# Side-chain swaps in an antibody Fv against a Myxococcia zinc-finger protein

The target is a transcription factor zinc-finger domain-containing protein from Myxococcia.

Target sequence: MDCPRCSVELNEIAHEDSAVQRCAECGGIWVGDAADLNKVLLHANLPALSALGGYVNADEISGMCPACNVDLVVVEGGEKRSLAYDTCESCGGIWVDGTEDEPAAELDWKGATSQVVAFFKAFAKKK

Starting Fv, with each chain numbered sequentially: VH: QVQLVQSGAEVKKPGASVKVSCKASGYRFTSFSINWVRQAPGQGLEWMGEIFPFDGLTYYDEKFQGRVTMTRDTSISTAYMELSRLRSDDTAVYYCARGVYIGMFIPKYWGQGTTVTVSS VL: DIQMTQSPSFLSASVGDRVTITCRASQSISKFLAWYQQKPEKAPKRLIYKASKLDSGVPSRFSGSGSGTEFTLTISSLQPEDFATYYCQQAYERPWTFGQGTKLEIK

All structures and binding effects described here are computed, and none has been measured.

## Step 1: heavy F32S/R98H

Heavy Phe32, in CDR-H1, rests against target Cys91, while heavy Arg98, at the base of CDR-H3, only grazes target Ser90. Swapping them for serine and histidine sharply lowers predicted affinity.

The variant has no reliable bound structure. Losing the ring over Cys91 may matter, as may a change in support for CDR-H3, but the two effects cannot be separated. The starting design remains the running best.

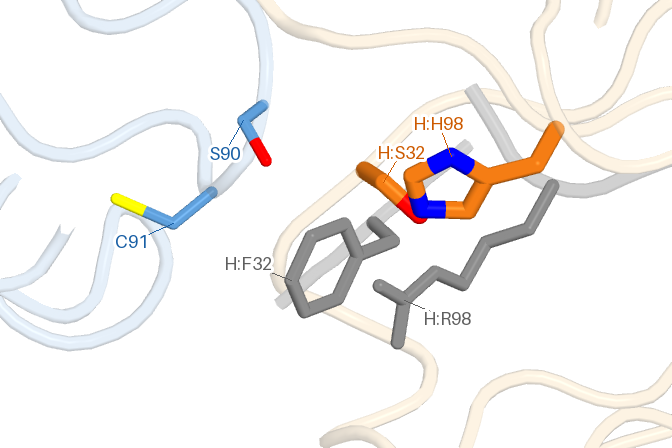
Heavy F32S/R98H is shown near target Ser90 and Cys91, with old side chains in gray, new ones in orange and target residues in blue. Only one of the repeated predictions is pictured each time, with dashes for its possible hydrogen bonds; the description keeps to bonds found in a majority of the models.

## Step 2: heavy D55S

Heavy Asp55, in CDR-H2, forms a hydrogen bond with target Ser50. With D55S in place, predicted binding falls steeply.

The binder cannot be placed on the target with confidence, and the swap is dropped. Serine can form hydrogen bonds, but it is shorter and uncharged, so it probably substitutes poorly for the carboxylate.

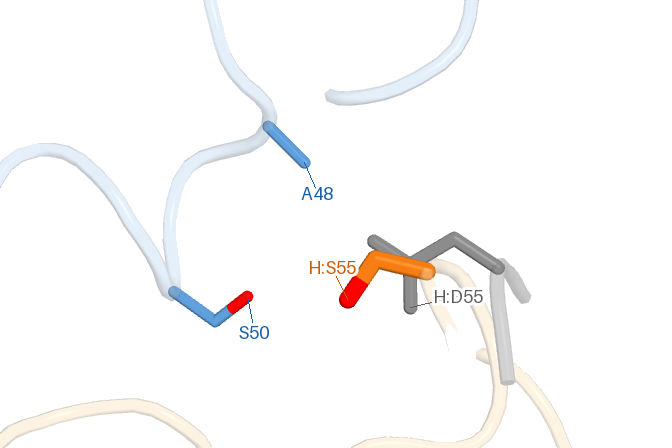
Heavy D55S is shown beside target Ala48 and Ser50.

## Step 3: heavy S31F/light Y49F

Heavy Ser31, in CDR-H1, hydrogen-bonds to target Asp33, and light Tyr49, in the framework, touches target Val70. In the variant with phenylalanine at both positions, modelled binding is much weaker than in the running best.

The new contacts are too uncertain to describe. A bulky ring that cannot bond to Asp33 is a plausible cause, although the lost tyrosine hydroxyl could also contribute. Neither swap is kept.

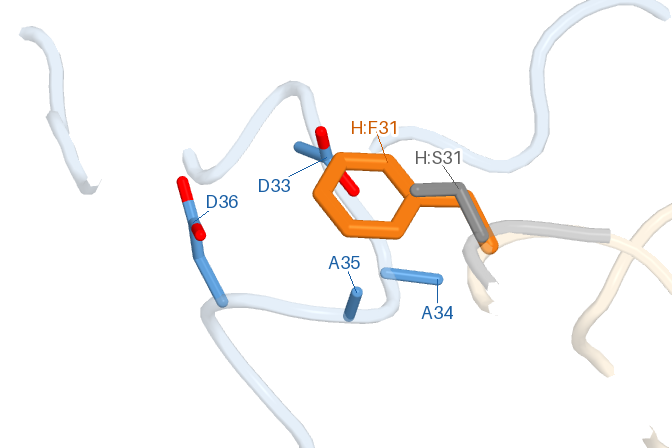
Heavy S31F is laid onto the earlier design's pose, next to target Asp33, Ala34, Ala35 and Asp36.

## Step 4: heavy Y101F

Heavy Tyr101, in CDR-H3, lies against target Leu49 and Ser50. Y101F removes its hydroxyl, with no net effect on predicted binding.

Phenylalanine keeps both contacts and adds target Ala34, while heavy Arg28 gains packing against target Asp33. The ring appears sufficient in this background, but the running best keeps tyrosine.

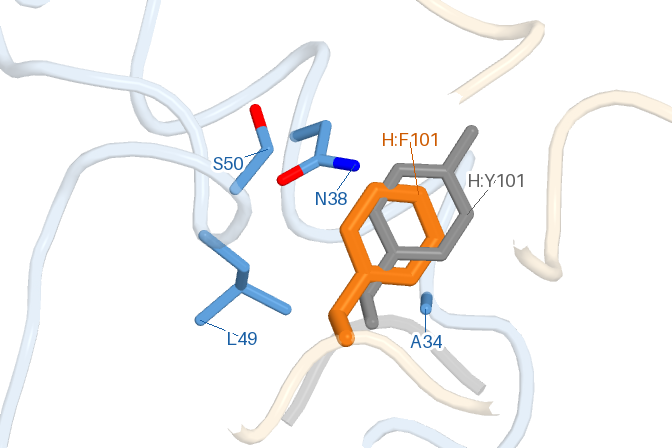
Heavy Y101F is shown among target Ala34, Asn38, Leu49 and Ser50.

## Step 5: heavy D55L

D55L replaces heavy Asp55, the hydrogen-bond partner of target Ser50, with a similarly branched but nonpolar side chain. The variant is predicted to bind far more loosely than the running best.

No trustworthy arrangement of the complex emerges, and aspartate stays. Since neither serine nor leucine can replace it, the position probably needs a hydrogen-bond acceptor with enough reach, and perhaps the charge too.

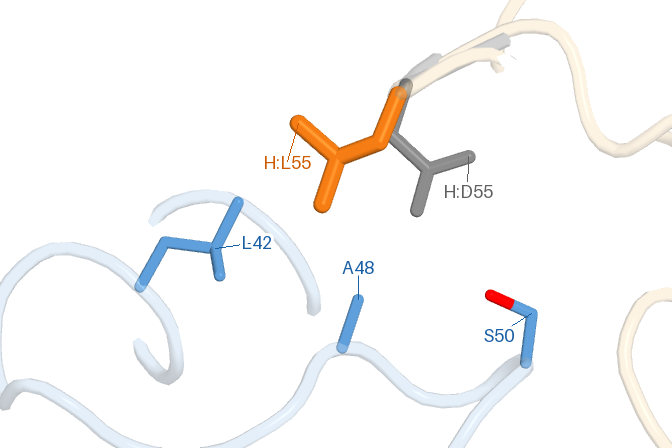
Heavy D55L is shown with target Leu42, Ala48 and Ser50.

## Step 6: light K50R

Light Lys50, in CDR-L2, makes only glancing contact with target Asp71, Leu72, Val73 and Glu89. Introducing K50R raises the binder's predicted affinity.

Arginine settles against Val73 and forms a salt bridge with Glu89. Its longer reach and broad guanidinium group probably engage this acidic patch better than lysine does with the same charge. The variant becomes the running best.

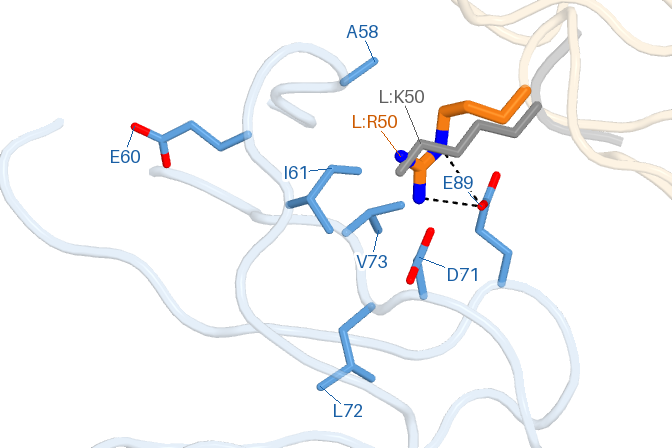
Light K50R is shown with nearby target residues, including Asp71, Val73 and Glu89.

## Step 7: light F32L

Light Phe32, in CDR-L1, sits against target Val56 and Ala58. The effect of F32L on this binder is a rise in computed affinity.

Leucine touches the same residues, so the contacts do not explain the gain. A smaller aliphatic group may simply fit these small nonpolar side chains more comfortably. F32L is carried forward.

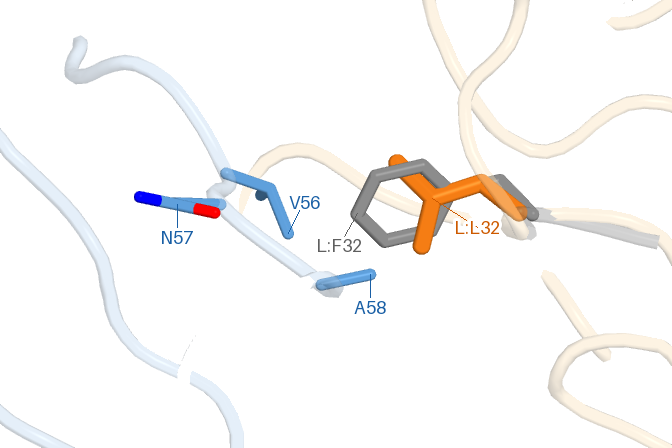
Light F32L is shown against target Val56, Asn57 and Ala58.

## Step 8: heavy V100F/I102P

In CDR-H3, heavy Val100 touches target Gly92 and heavy Ile102 touches target Thr87. With V100F/I102P in place, predicted binding rises.

Phe100 spreads across target Glu89, Ser90, Cys91 and Gly92, and Pro102 meets target Val75. Light Arg50 trades a hydrogen bond to the backbone of target Asp71 for a salt bridge with that residue, and gains packing against Glu89. The ring may cover the target loop more fully while proline stiffens CDR-H3, but neither swap can be credited alone. Both enter the running best.

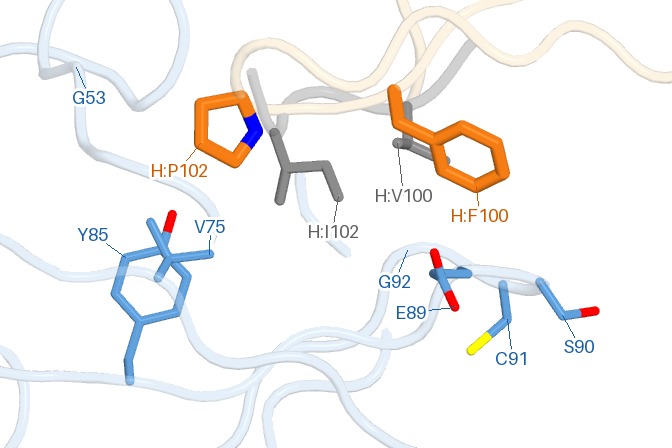
Heavy V100F/I102P is shown with target residues including Val75, Glu89, Ser90, Cys91 and Gly92.

## Step 9: heavy F52Y/light Y49K

Heavy Phe52, in CDR-H2, contacts target Ser50, and light Tyr49 now lies against target Glu89. In the heavy F52Y/light Y49K variant, modelled binding is weaker than in the running best.

Tyr52 keeps its contact, and Lys49 adds a salt bridge to Glu89. Elsewhere, heavy Phe32 and Met104 gain contacts, but heavy Phe100 loses target Ser90 and Gly92, and light Arg50 loses target Ala58. Another positive charge beside Arg50 may unsettle the packing, though F52Y could also be responsible. The pair is dropped.

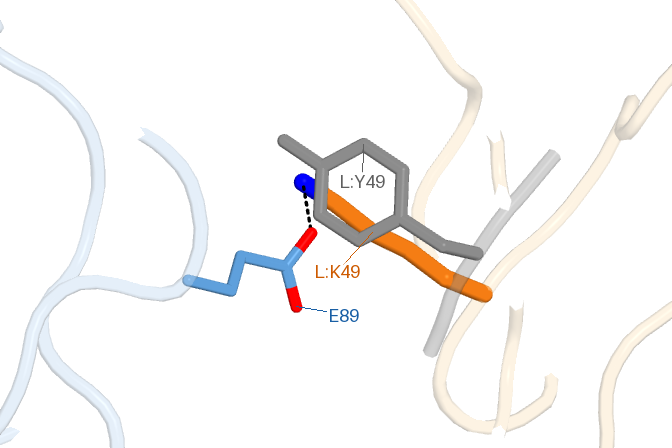
Light Y49K is shown beside target Glu89.

## Step 10: heavy R28N

Heavy Arg28, in CDR-H1, forms salt bridges with target Asp33 and Asp36, touches Ala35 and lies near the target's positively charged Lys39. Changing it to asparagine has no net effect on predicted binding.

Asn28 makes only a hydrogen bond to Asp33, and heavy Met104 picks up target Val56. Relief of the repulsion from Lys39 may offset the lost salt bridges. Arginine is retained.

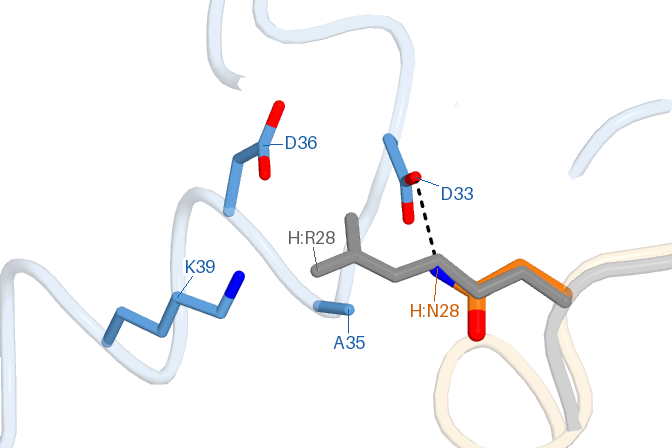
Heavy R28N is shown with target Asp33, Ala35, Asp36 and Lys39.

## Step 11: heavy F100Y

Heavy Phe100 covers the target from Glu89 to Gly92, and F100Y adds a hydroxyl to its ring. The variant is expected to bind on par with the running best.

Tyrosine hydrogen-bonds to the backbone of target Glu89 and Ser90 but no longer rests on Cys91. The new bonds may only repay the lost packing and the cost of drawing a hydroxyl out of water. Phenylalanine stays.

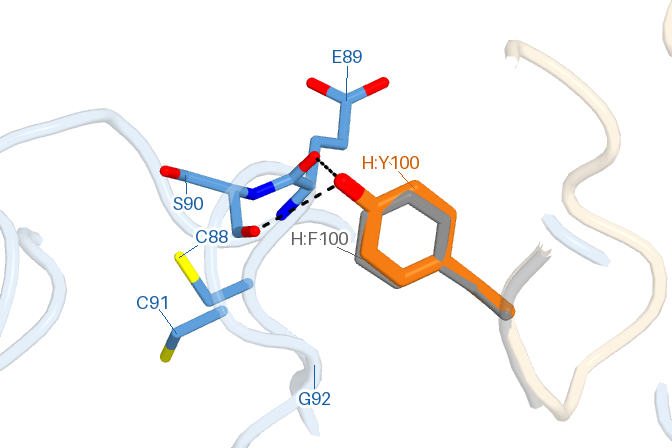
Heavy F100Y is shown along target Cys88 through Gly92.

## Step 12: heavy L57Q

Heavy Leu57, in CDR-H2, touches target Ser50 and Ala51. Introducing L57Q leaves predicted affinity about the same.

Glutamine keeps Ser50 and gives up Ala51, while heavy Met104 gains target Val56. This position appears not to depend on a nonpolar side chain. The running best is unchanged.

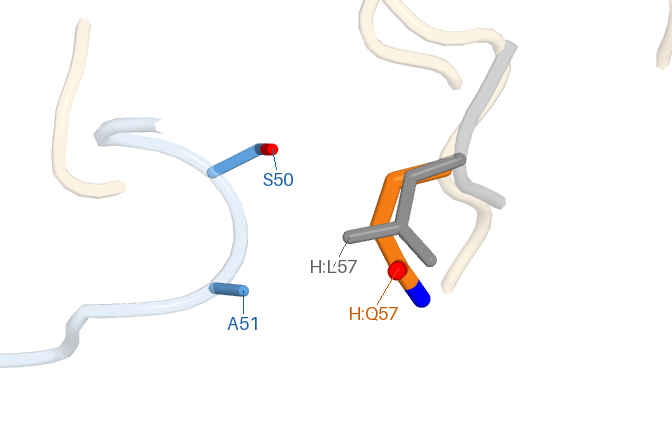
Heavy L57Q is shown next to target Ser50 and Ala51.

## Step 13: heavy F100W

F100W puts a larger ring system in place of heavy Phe100, which spans target Glu89 to Gly92. The swap lowers predicted affinity.

Tryptophan contacts target Val73, Thr87, Cys88 and Glu89 and hydrogen-bonds to the Cys88 backbone, leaving Ser90 through Gly92. Light Arg46 gains a salt bridge to Glu89, but light Arg50 loses its bridge to target Asp71 and its packing against target Ala58 and Glu89. The indole is probably too large for the site that phenylalanine and tyrosine share, and disturbs its neighbours. The swap is not kept.

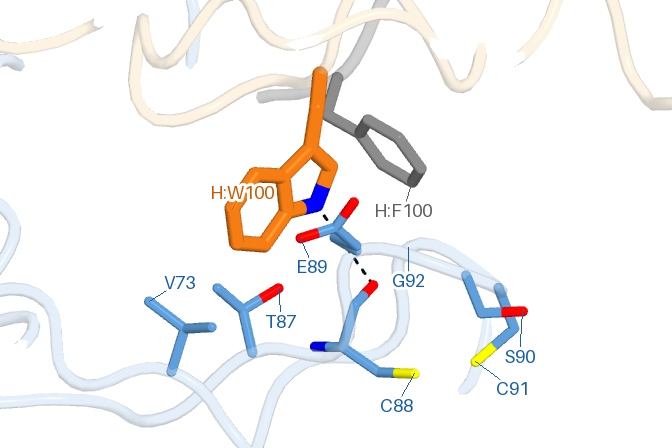
Heavy F100W is shown with target Val73 and Thr87 through Gly92.

## Step 14: heavy Y101F

Heavy Tyr101 now touches target Ala34, Leu49 and Ser50, and is flanked by heavy Phe100 and Pro102. With Y101F in place in this background, predicted binding falls.

The ring leaves Ser50 for target Thr87 and Ile94. Heavy Tyr59 loses its hydrogen bond to the Ser50 backbone, heavy Phe100 shifts from target Ser90 toward Thr87 and Cys88, and light Arg50 loses target Ala58. Because the same swap is neutral in step 4, the hydroxyl may help position the ring only in the altered surroundings. Tyrosine stays.

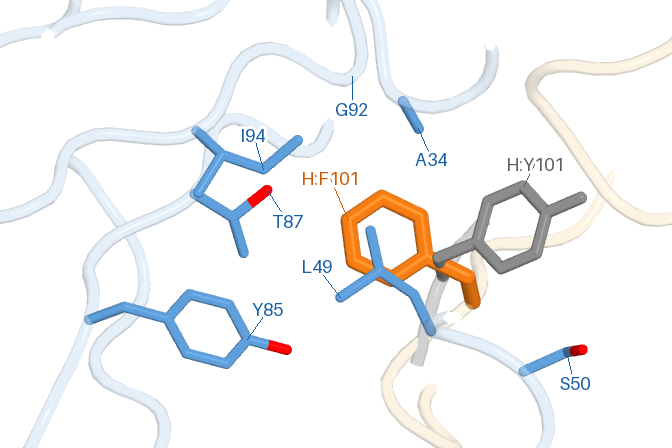
Heavy Y101F is shown with target residues including Ala34, Leu49, Ser50, Thr87 and Ile94.

## Light F32L/K50R with heavy V100F/I102P

The best design overall comes from step 8 and carries light F32L/K50R and heavy V100F/I102P. It is predicted to bind far better than the starting Fv, and its interface is modelled with confidence.

Final sequence: VH: QVQLVQSGAEVKKPGASVKVSCKASGYRFTSFSINWVRQAPGQGLEWMGEIFPFDGLTYYDEKFQGRVTMTRDTSISTAYMELSRLRSDDTAVYYCARGFYPGMFIPKYWGQGTTVTVSS VL: DIQMTQSPSFLSASVGDRVTITCRASQSISKLLAWYQQKPEKAPKRLIYRASKLDSGVPSRFSGSGSGTEFTLTISSLQPEDFATYYCQQAYERPWTFGQGTKLEIK

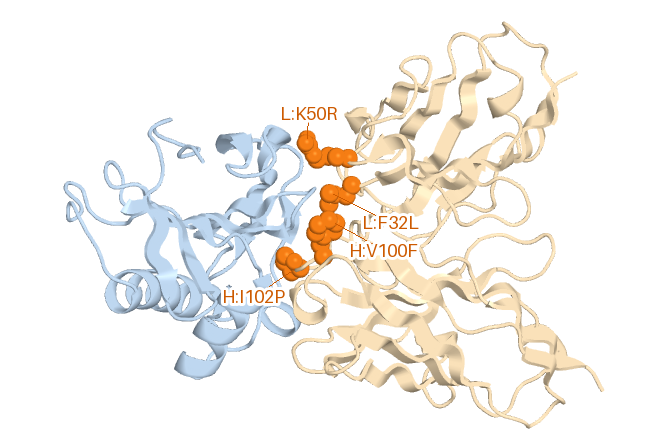
The whole final complex is shown with the target in pale blue, the binder in pale orange and the side chains that differ from the start as orange spheres.

## What the target wants from a binder

Around target Leu49 and Ser50, the predictions favor hydrogen bonds from heavy Asp55 and Tyr59, with aromatic packing from heavy Phe52 and Tyr101. Nearby, heavy Phe54, which is never varied, covers target Asn38, Lys39 and Leu42. Heavy Ser31 gives target Asp33 a small polar partner, while heavy positions 28 and 57 tolerate asparagine and glutamine, respectively.

Over target Glu89 to Gly92, they favor a single aromatic ring at heavy 100, either phenylalanine or tyrosine, in a design that also has heavy Pro102 and Phe32. Target Asp71 and Glu89 suit arginine at light 50, with light Lys53 also pairing with Asp71. Target Val56 and Ala58 suit leucine over phenylalanine at light 32.

The predictions disfavor serine or leucine at heavy 55, tryptophan at heavy 100 and, in the final background, phenylalanine at heavy 101. They also disfavor heavy F32S/R98H, heavy S31F/light Y49F and heavy F52Y/light Y49K, each judged only as a pair. An added salt bridge or hydrogen bond does not ensure better predicted binding when existing contacts are lost along with it.